Q: The target is the copper-sensing transcriptional repressor CsoR from Ferrimicrobium.

Target sequence: MQSIDEPERQAVTDVVDADGSHPDLTQEEADLDRRLSRIEGQVRGIRRMVAEGRDCKELTTQFAAVAKALDRAAINYLTAHLIYCIENPEVARMEGTSIEEVRRLLGRLL

Starting minibinder: SLSKEELEDIIKKLPIMKKDIKGYKKLIKKVEKRIKQAKKEGVDEDDLQFLKKIFNFLKNELKDLKKDYKNGNVLYADEYSSVLKVFQRIMKKQ

The two are predicted to dock like this:
Amino acid sequence: MQSIDEPERQAVTDVVDADGSHPDLTQEEADLDRRLSRIEGQVRGIRRMVAEGRDCKELTTQFAAVAKALDRAAINYLTAHLIYCIENPEVARMEGTSIEEVRRLLGRLL
Amino acid sequence: SLSKEELEDIIKKLPIMKKDIKGYKKLIKKVEKRIKQAKKEGVDEDDLQFLKKIFNFLKNELKDLKKDYKNGNVLYADEYSSVLKVFQRIMKKQ
Repeated sequence: MQSIDEPERQAVTDVVDADGSHPDLTQEEADLDRRLSRIEGQVRGIRRMVAEGRDCKELTTQFAAVAKALDRAAINYLTAHLIYCIENPEVARMEGTSIEEVRRLLGRLL
Repeated sequence: SLSKEELEDIIKKLPIMKKDIKGYKKLIKKVEKRIKQAKKEGVDEDDLQFLKKIFNFLKNELKDLKKDYKNGNVLYADEYSSVLKVFQRIMKKQ
């Protein structure tokens, strides 16, 4: 589950630390961590299938699923980060975040 | 030989995938229009290339989504929906 519009209200209070950080990037990182945790489970499942001697077709299907999930996790994270930088240009500049850098990174995954 | 859970999942997700096919088609047309406008405006080459990468990525997603829908493969249905939503949002900010 991903909610981009609500993390600010559900996170720690809307108090900005002295260093200017915002808690809604923490929500995006938590979502990424949740997706990665699921992927770890999928990878462990593949290792079990190898140990069991499962056939090539079954393994290839699982490899394809994990690769797609990982690709989507990275794309979702970087796209959400880009949206954040666009919606919060003053804060992004204070934190030293470059919209162009995030855009270039996302473009490498596309 | 499908389990009850597998069948229920397919029944729930296939209509969503069909709806998302329409969503991808609309978004792709919107990105294409933005590319044409960007060329007319003379925007930076890096910005234009980013739009073209989005366009190609979404076309490939639609191709995969159509194939999975045709085959009844709902394994990636949530991923297709999530990708559609984030790119719909970024195109609204453009």

A: All structures and outcomes here are computed rather than measured, with each effect judged at the predicted interface.

Q: In round one, is serine in place of the binder's Asp47 favourable or unfavourable for binding?

A: Neither; the prediction looks neutral. Asp47, in helix 2, forms a salt bridge with the target's Arg103, which serine hardly reaches. That bridge seems dispensable. The starting design remains the parent sequence, the best so far, on which each substitution is made.

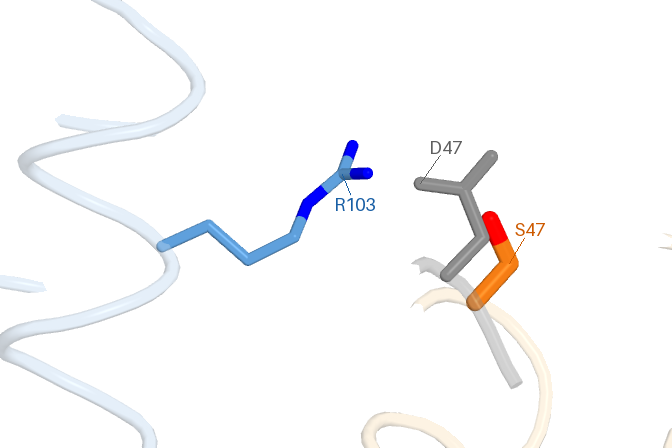
Serine (orange) in place of the binder's Asp47 (gray), with the target's Arg103 (blue). These views use one predicted model apiece and draw its polar contacts as dashes; some don't hold up in repeat predictions, and the text doesn't count them.

Q: Is aspartate in place of Glu79 bad news for binding?

A: No, it is predicted to be good news. This helix 3 residue keeps its salt bridge to the target's Arg38 and its contact with Arg72, and adds a bridge to Arg35. The shorter side chain probably positions the same charge better among these arginines. Asp79 joins the parent sequence.

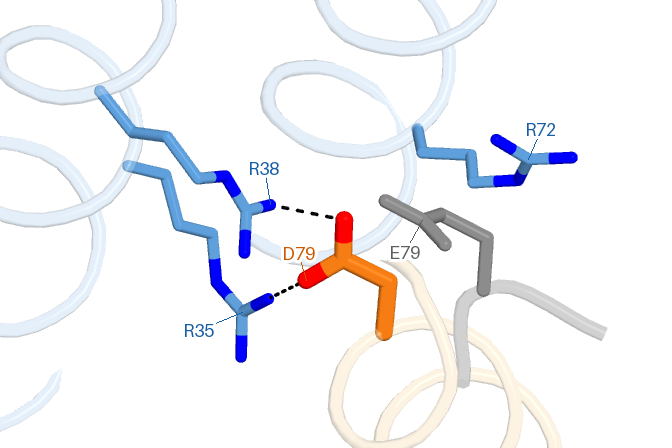
Aspartate in place of Glu79, with target Arg35, Arg38 and Arg72.

Q: How is binding affected by leucine in place of Gln94?

A: Very positively, in the prediction, and Leu94 is carried forward. Glutamine at the binder's tail only grazes the target's Arg103, and leucine has no lasting target contact. The binder's Phe87 gains packing against target Thr79, but the contacts do not readily explain so large a gain.

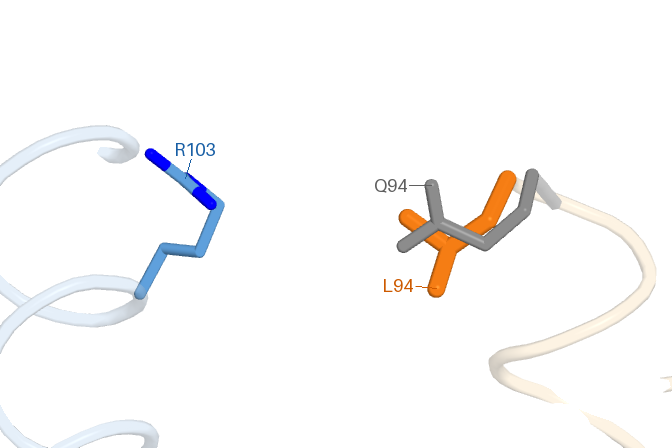
Leucine in place of Gln94, with target Arg103.

Q: Would valine in place of Phe57 tighten or loosen the grip on the target?

A: Loosen it greatly, as modelled. From helix 2, the ring lies against the target's Ile75 and Leu110. The smaller valine reaches only Leu110, probably leaving a gap over this hydrophobic patch. Phe57 stays.

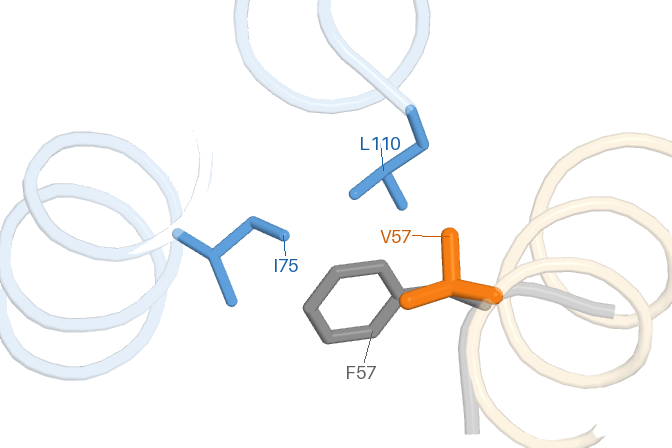
Valine in place of Phe57, with target Ile75 and Leu110.

Q: Is the variant with tyrosine in place of Phe57 worth pursuing?

A: No, it is predicted to bind worse. Tyrosine still covers the target's Ile75 and Leu110, but its hydroxyl may suit those nonpolar neighbours poorly. Contacts also shift elsewhere, with binder Glu61 and Asp64 losing packing against target Arg72 and Lys68, respectively.

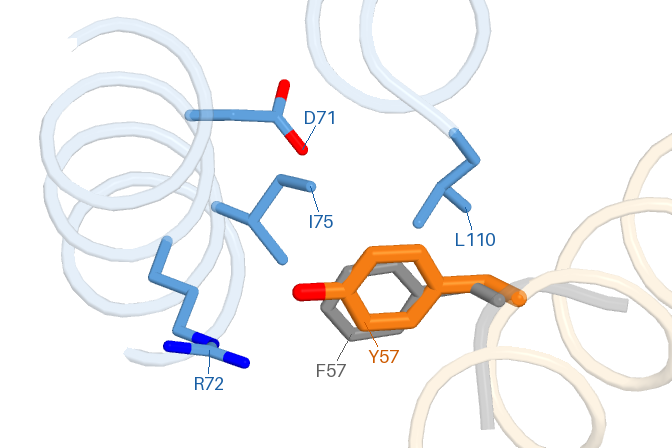
Tyrosine in place of Phe57, with target Asp71, Arg72, Ile75 and Leu110.

Q: State whether leucine in place of Ile54 is favourable or unfavourable.

A: Strongly unfavourable, by prediction. Isoleucine in helix 2 only brushes the target's Leu110, whereas leucine rests against it. However, other contacts disappear, including binder Phe50 with target Gly107. The different branching may disturb how the helix sits, so Ile54 stays.

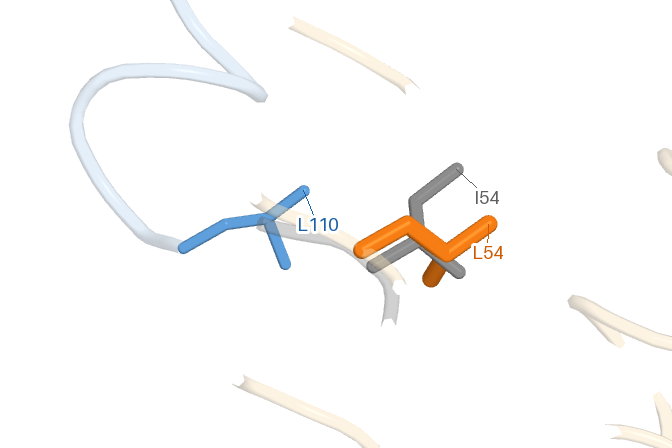
Leucine in place of Ile54, with target Leu110.

Q: Is isoleucine in place of Val86 bad news?

A: Yes, predicted binding is worse. Valine in helix 3 touches the target's Thr79, and isoleucine extends to Ala80 and Ile83 as well. The extra bulk may nudge the binder aside, since binder Tyr76 loses its packing against target Arg38, among other changes. Val86 stays.

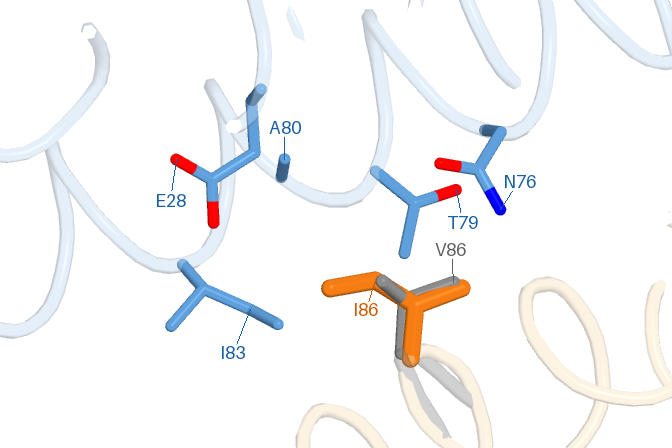
Isoleucine in place of Val86, with target residues including Thr79, Ala80 and Ile83.

Q: How does glutamine in place of Ile90 affect binding?

A: Very negatively, as computed. Ile90, in helix 3, nestles against the target's Thr79, Leu82 and Ile83. Glutamine loses Leu82 and brings a polar amide onto a largely hydrophobic surface, which is probably costly. The parent sequence is unchanged.

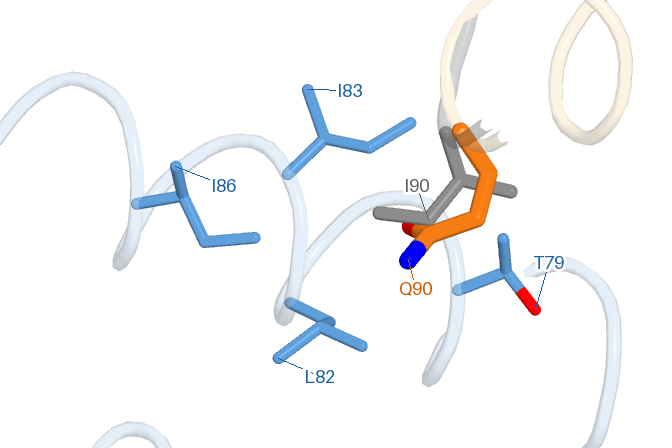
Glutamine in place of Ile90, with target Thr79, Leu82, Ile83 and Ile86.

Q: Would lysine in place of Glu61 tighten or loosen the grip?

A: It is predicted to loosen it sharply. Glu61, in helix 2, forms a salt bridge with the target's Arg72. With lysine, the binder sits differently, and the new residue merely skims target Ile86. Turning attraction into repulsion plausibly upsets the original arrangement. Glu61 stays.

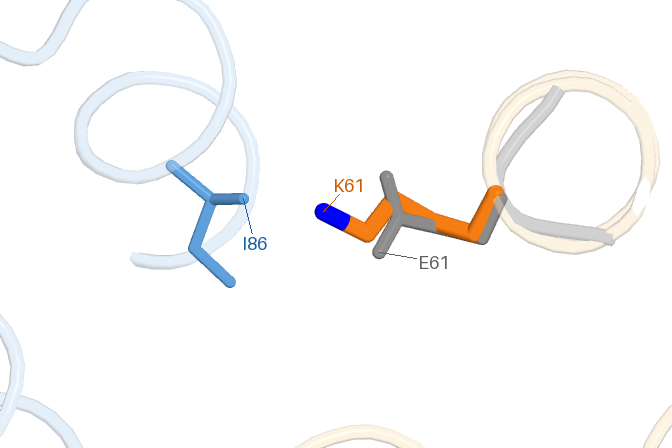
Lysine in place of Glu61, with target Ile86 and the old binder overlaid on the new pose.

Q: Is phenylalanine in place of Tyr76 worth pursuing?

A: No, it is expected to bind worse. This loop tyrosine contacts the target's Arg38 and Ala69 and hydrogen-bonds to Gln42. Phenylalanine lies against target Ala65 and Ala69 and loses that bond, suggesting that the hydroxyl helps anchor the loop.

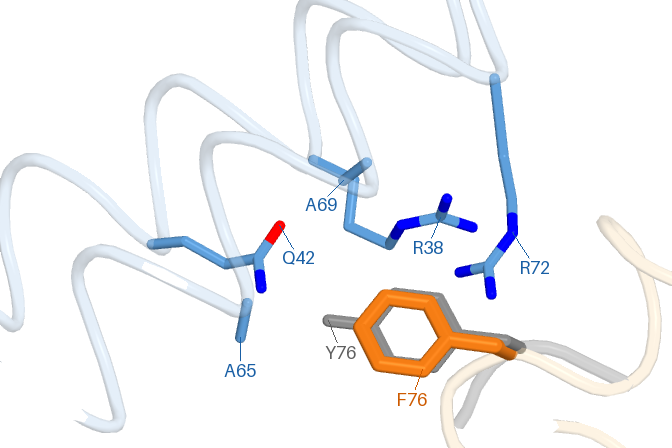
Phenylalanine in place of Tyr76, with target Arg38, Gln42, Ala65, Ala69 and Arg72.

Q: Is this round's substitution, aspartate in place of Val83, favourable or unfavourable?

A: Favourable, according to the prediction. Valine in helix 3 leans on the target's Arg72, while aspartate forms a salt bridge with Arg35 and a hydrogen bond with Asn76. The binder's Asp79 also gains a bridge to target Arg34. A carboxylate seems better matched to this basic, polar patch, and Asp83 joins the parent sequence.

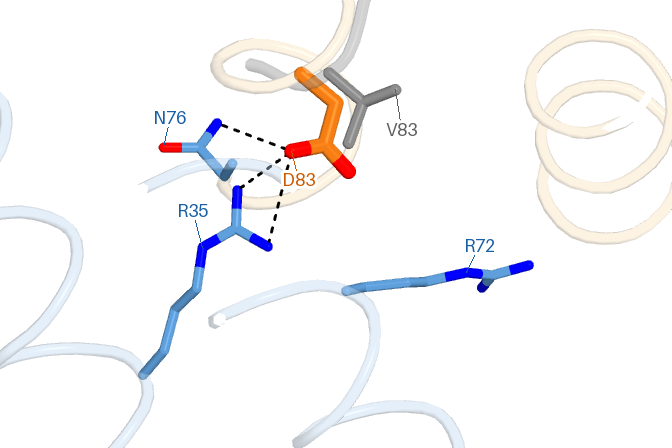
Aspartate in place of Val83, with target Arg35, Arg72 and Asn76.

Q: Is glutamine in place of Asp79 bad news for binding?

A: Yes, as modelled. Glutamine retains the packing and backbone hydrogen bond with the target's Arg35, but loses the salt bridges to Arg34, Arg35 and Arg38. Negative charge appears to matter here, beyond polarity alone. Asp79 stays.

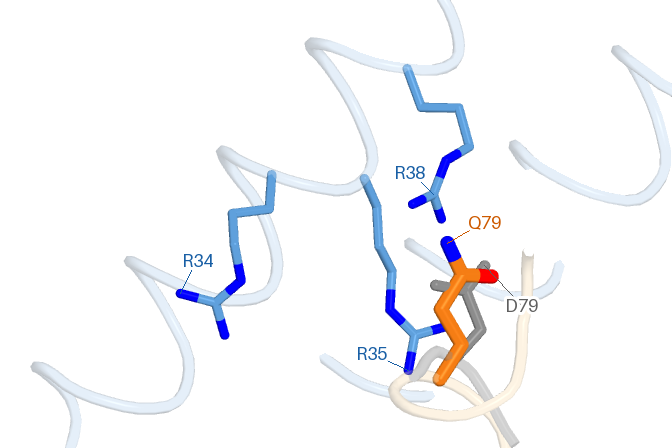
Glutamine in place of Asp79, with target Arg34, Arg35 and Arg38.

Q: How is binding affected by isoleucine in place of Asp83?

A: Negatively, in the prediction. Isoleucine touches the target's Asn76 but gives up the hydrogen bond to it and the bridge to Arg35. Like the earlier valine, it offers this patch no charge, which probably explains the drop. Asp83 stays.

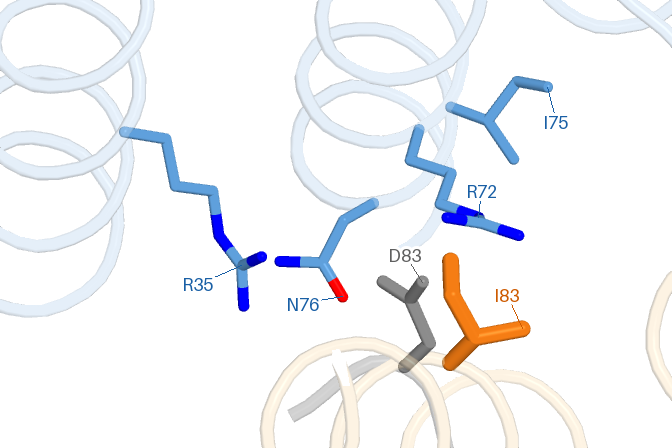
Isoleucine in place of Asp83, with target Arg35, Arg72, Ile75 and Asn76.

Q: Would glutamate in place of Asp47 tighten or loosen the grip?

A: Neither, the prediction suggests. Glutamate keeps the charge, yet the salt bridge to the target's Arg103 fades to a glancing contact. As with serine, losing it seems to cost little. The parent sequence keeps Asp47.

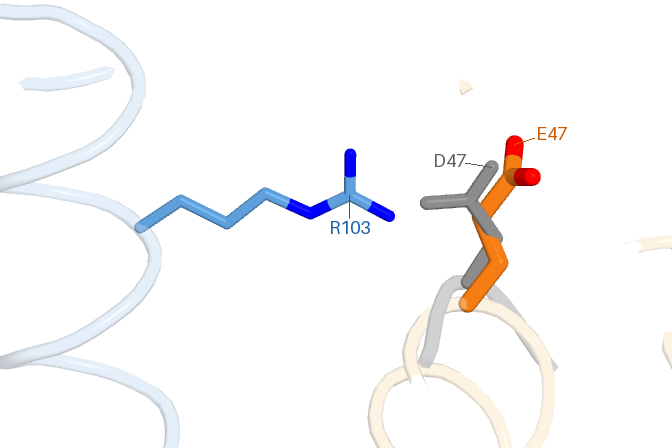
Glutamate in place of Asp47, with target Arg103.

Q: Is the variant with leucine in place of Ile90 worth pursuing?

A: Not for binding, which is predicted to be about the same. Leucine meets the same target residues, Thr79, Leu82 and Ile83, with similar size and hydrophobicity. Ile90 stays.

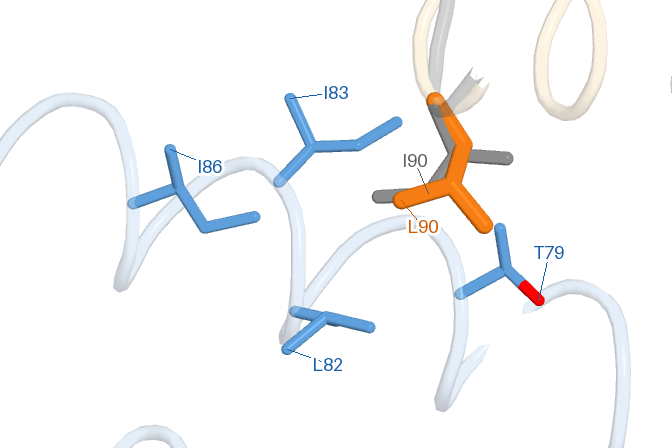
Leucine in place of Ile90, with target Thr79, Leu82, Ile83 and Ile86.

Q: State whether glutamine in place of Leu75 is favourable or unfavourable.

A: Neither; it is modelled as neutral. The loop leucine rests on the target's Arg38, while glutamine only grazes Arg38 and Gln42. That packing apparently contributes little, and the parent sequence stands.

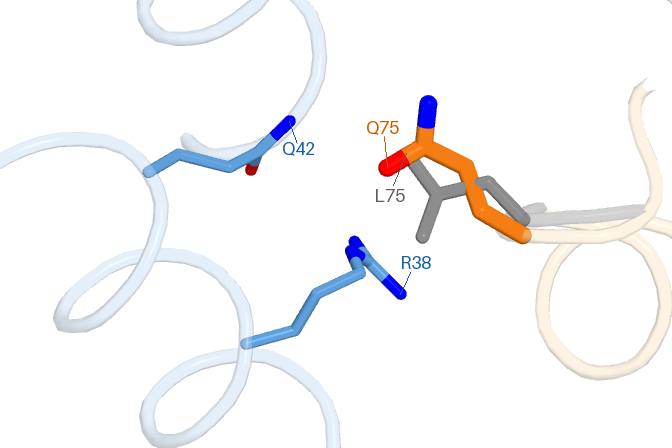
Glutamine in place of Leu75, with target Arg38 and Gln42.

Q: Is tyrosine in place of Ile90 bad news?

A: No, it is predicted to be neither good nor bad. Tyrosine loses the target's Thr79 but keeps Leu82 and Ile83. Its ring may supply the nonpolar cover for Leu82 that glutamine lacks. Ile90 stays.

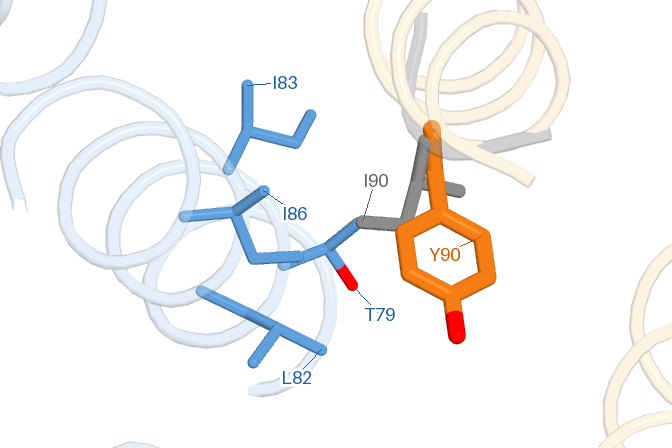
Tyrosine in place of Ile90, with target Thr79, Leu82, Ile83 and Ile86.

Q: Which design is best overall?

A: The one with aspartate in place of both Glu79 and Val83, and leucine in place of Gln94. Its predicted binding is far better than the starting design's, and its interface is modelled with confidence.

Final sequence: SLSKEELEDIIKKLPIMKKDIKGYKKLIKKVEKRIKQAKKEGVDEDDLQFLKKIFNFLKNELKDLKKDYKNGNVLYADDYSSDLKVFQRIMKKL

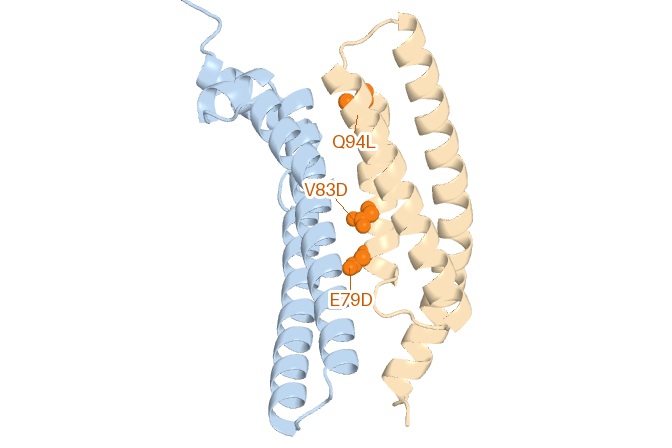
The whole final complex, with the target pale blue, the binder pale orange and the changed side chains as orange spheres.

Q: What does this target want from a binder?

A: The predictions favour acidic side chains facing its arginines: aspartates at binder positions 79 and 83 for the patch around target Arg35, and Glu61 opposite target Arg72. They also favour hydrophobic cover, with Phe57 over target Ile75 and Leu110, and isoleucine, leucine or tyrosine at position 90 over target Leu82 and Ile83.

Elsewhere in the binder, they favour Ile54, the compact Val86, the hydroxyl of Tyr76 and, for unclear reasons, Leu94. Positions 47 and 75 tolerate the substitutions tried. They argue against lysine at 61, uncharged residues at 79 or 83, valine or tyrosine at 57, and glutamine at 90.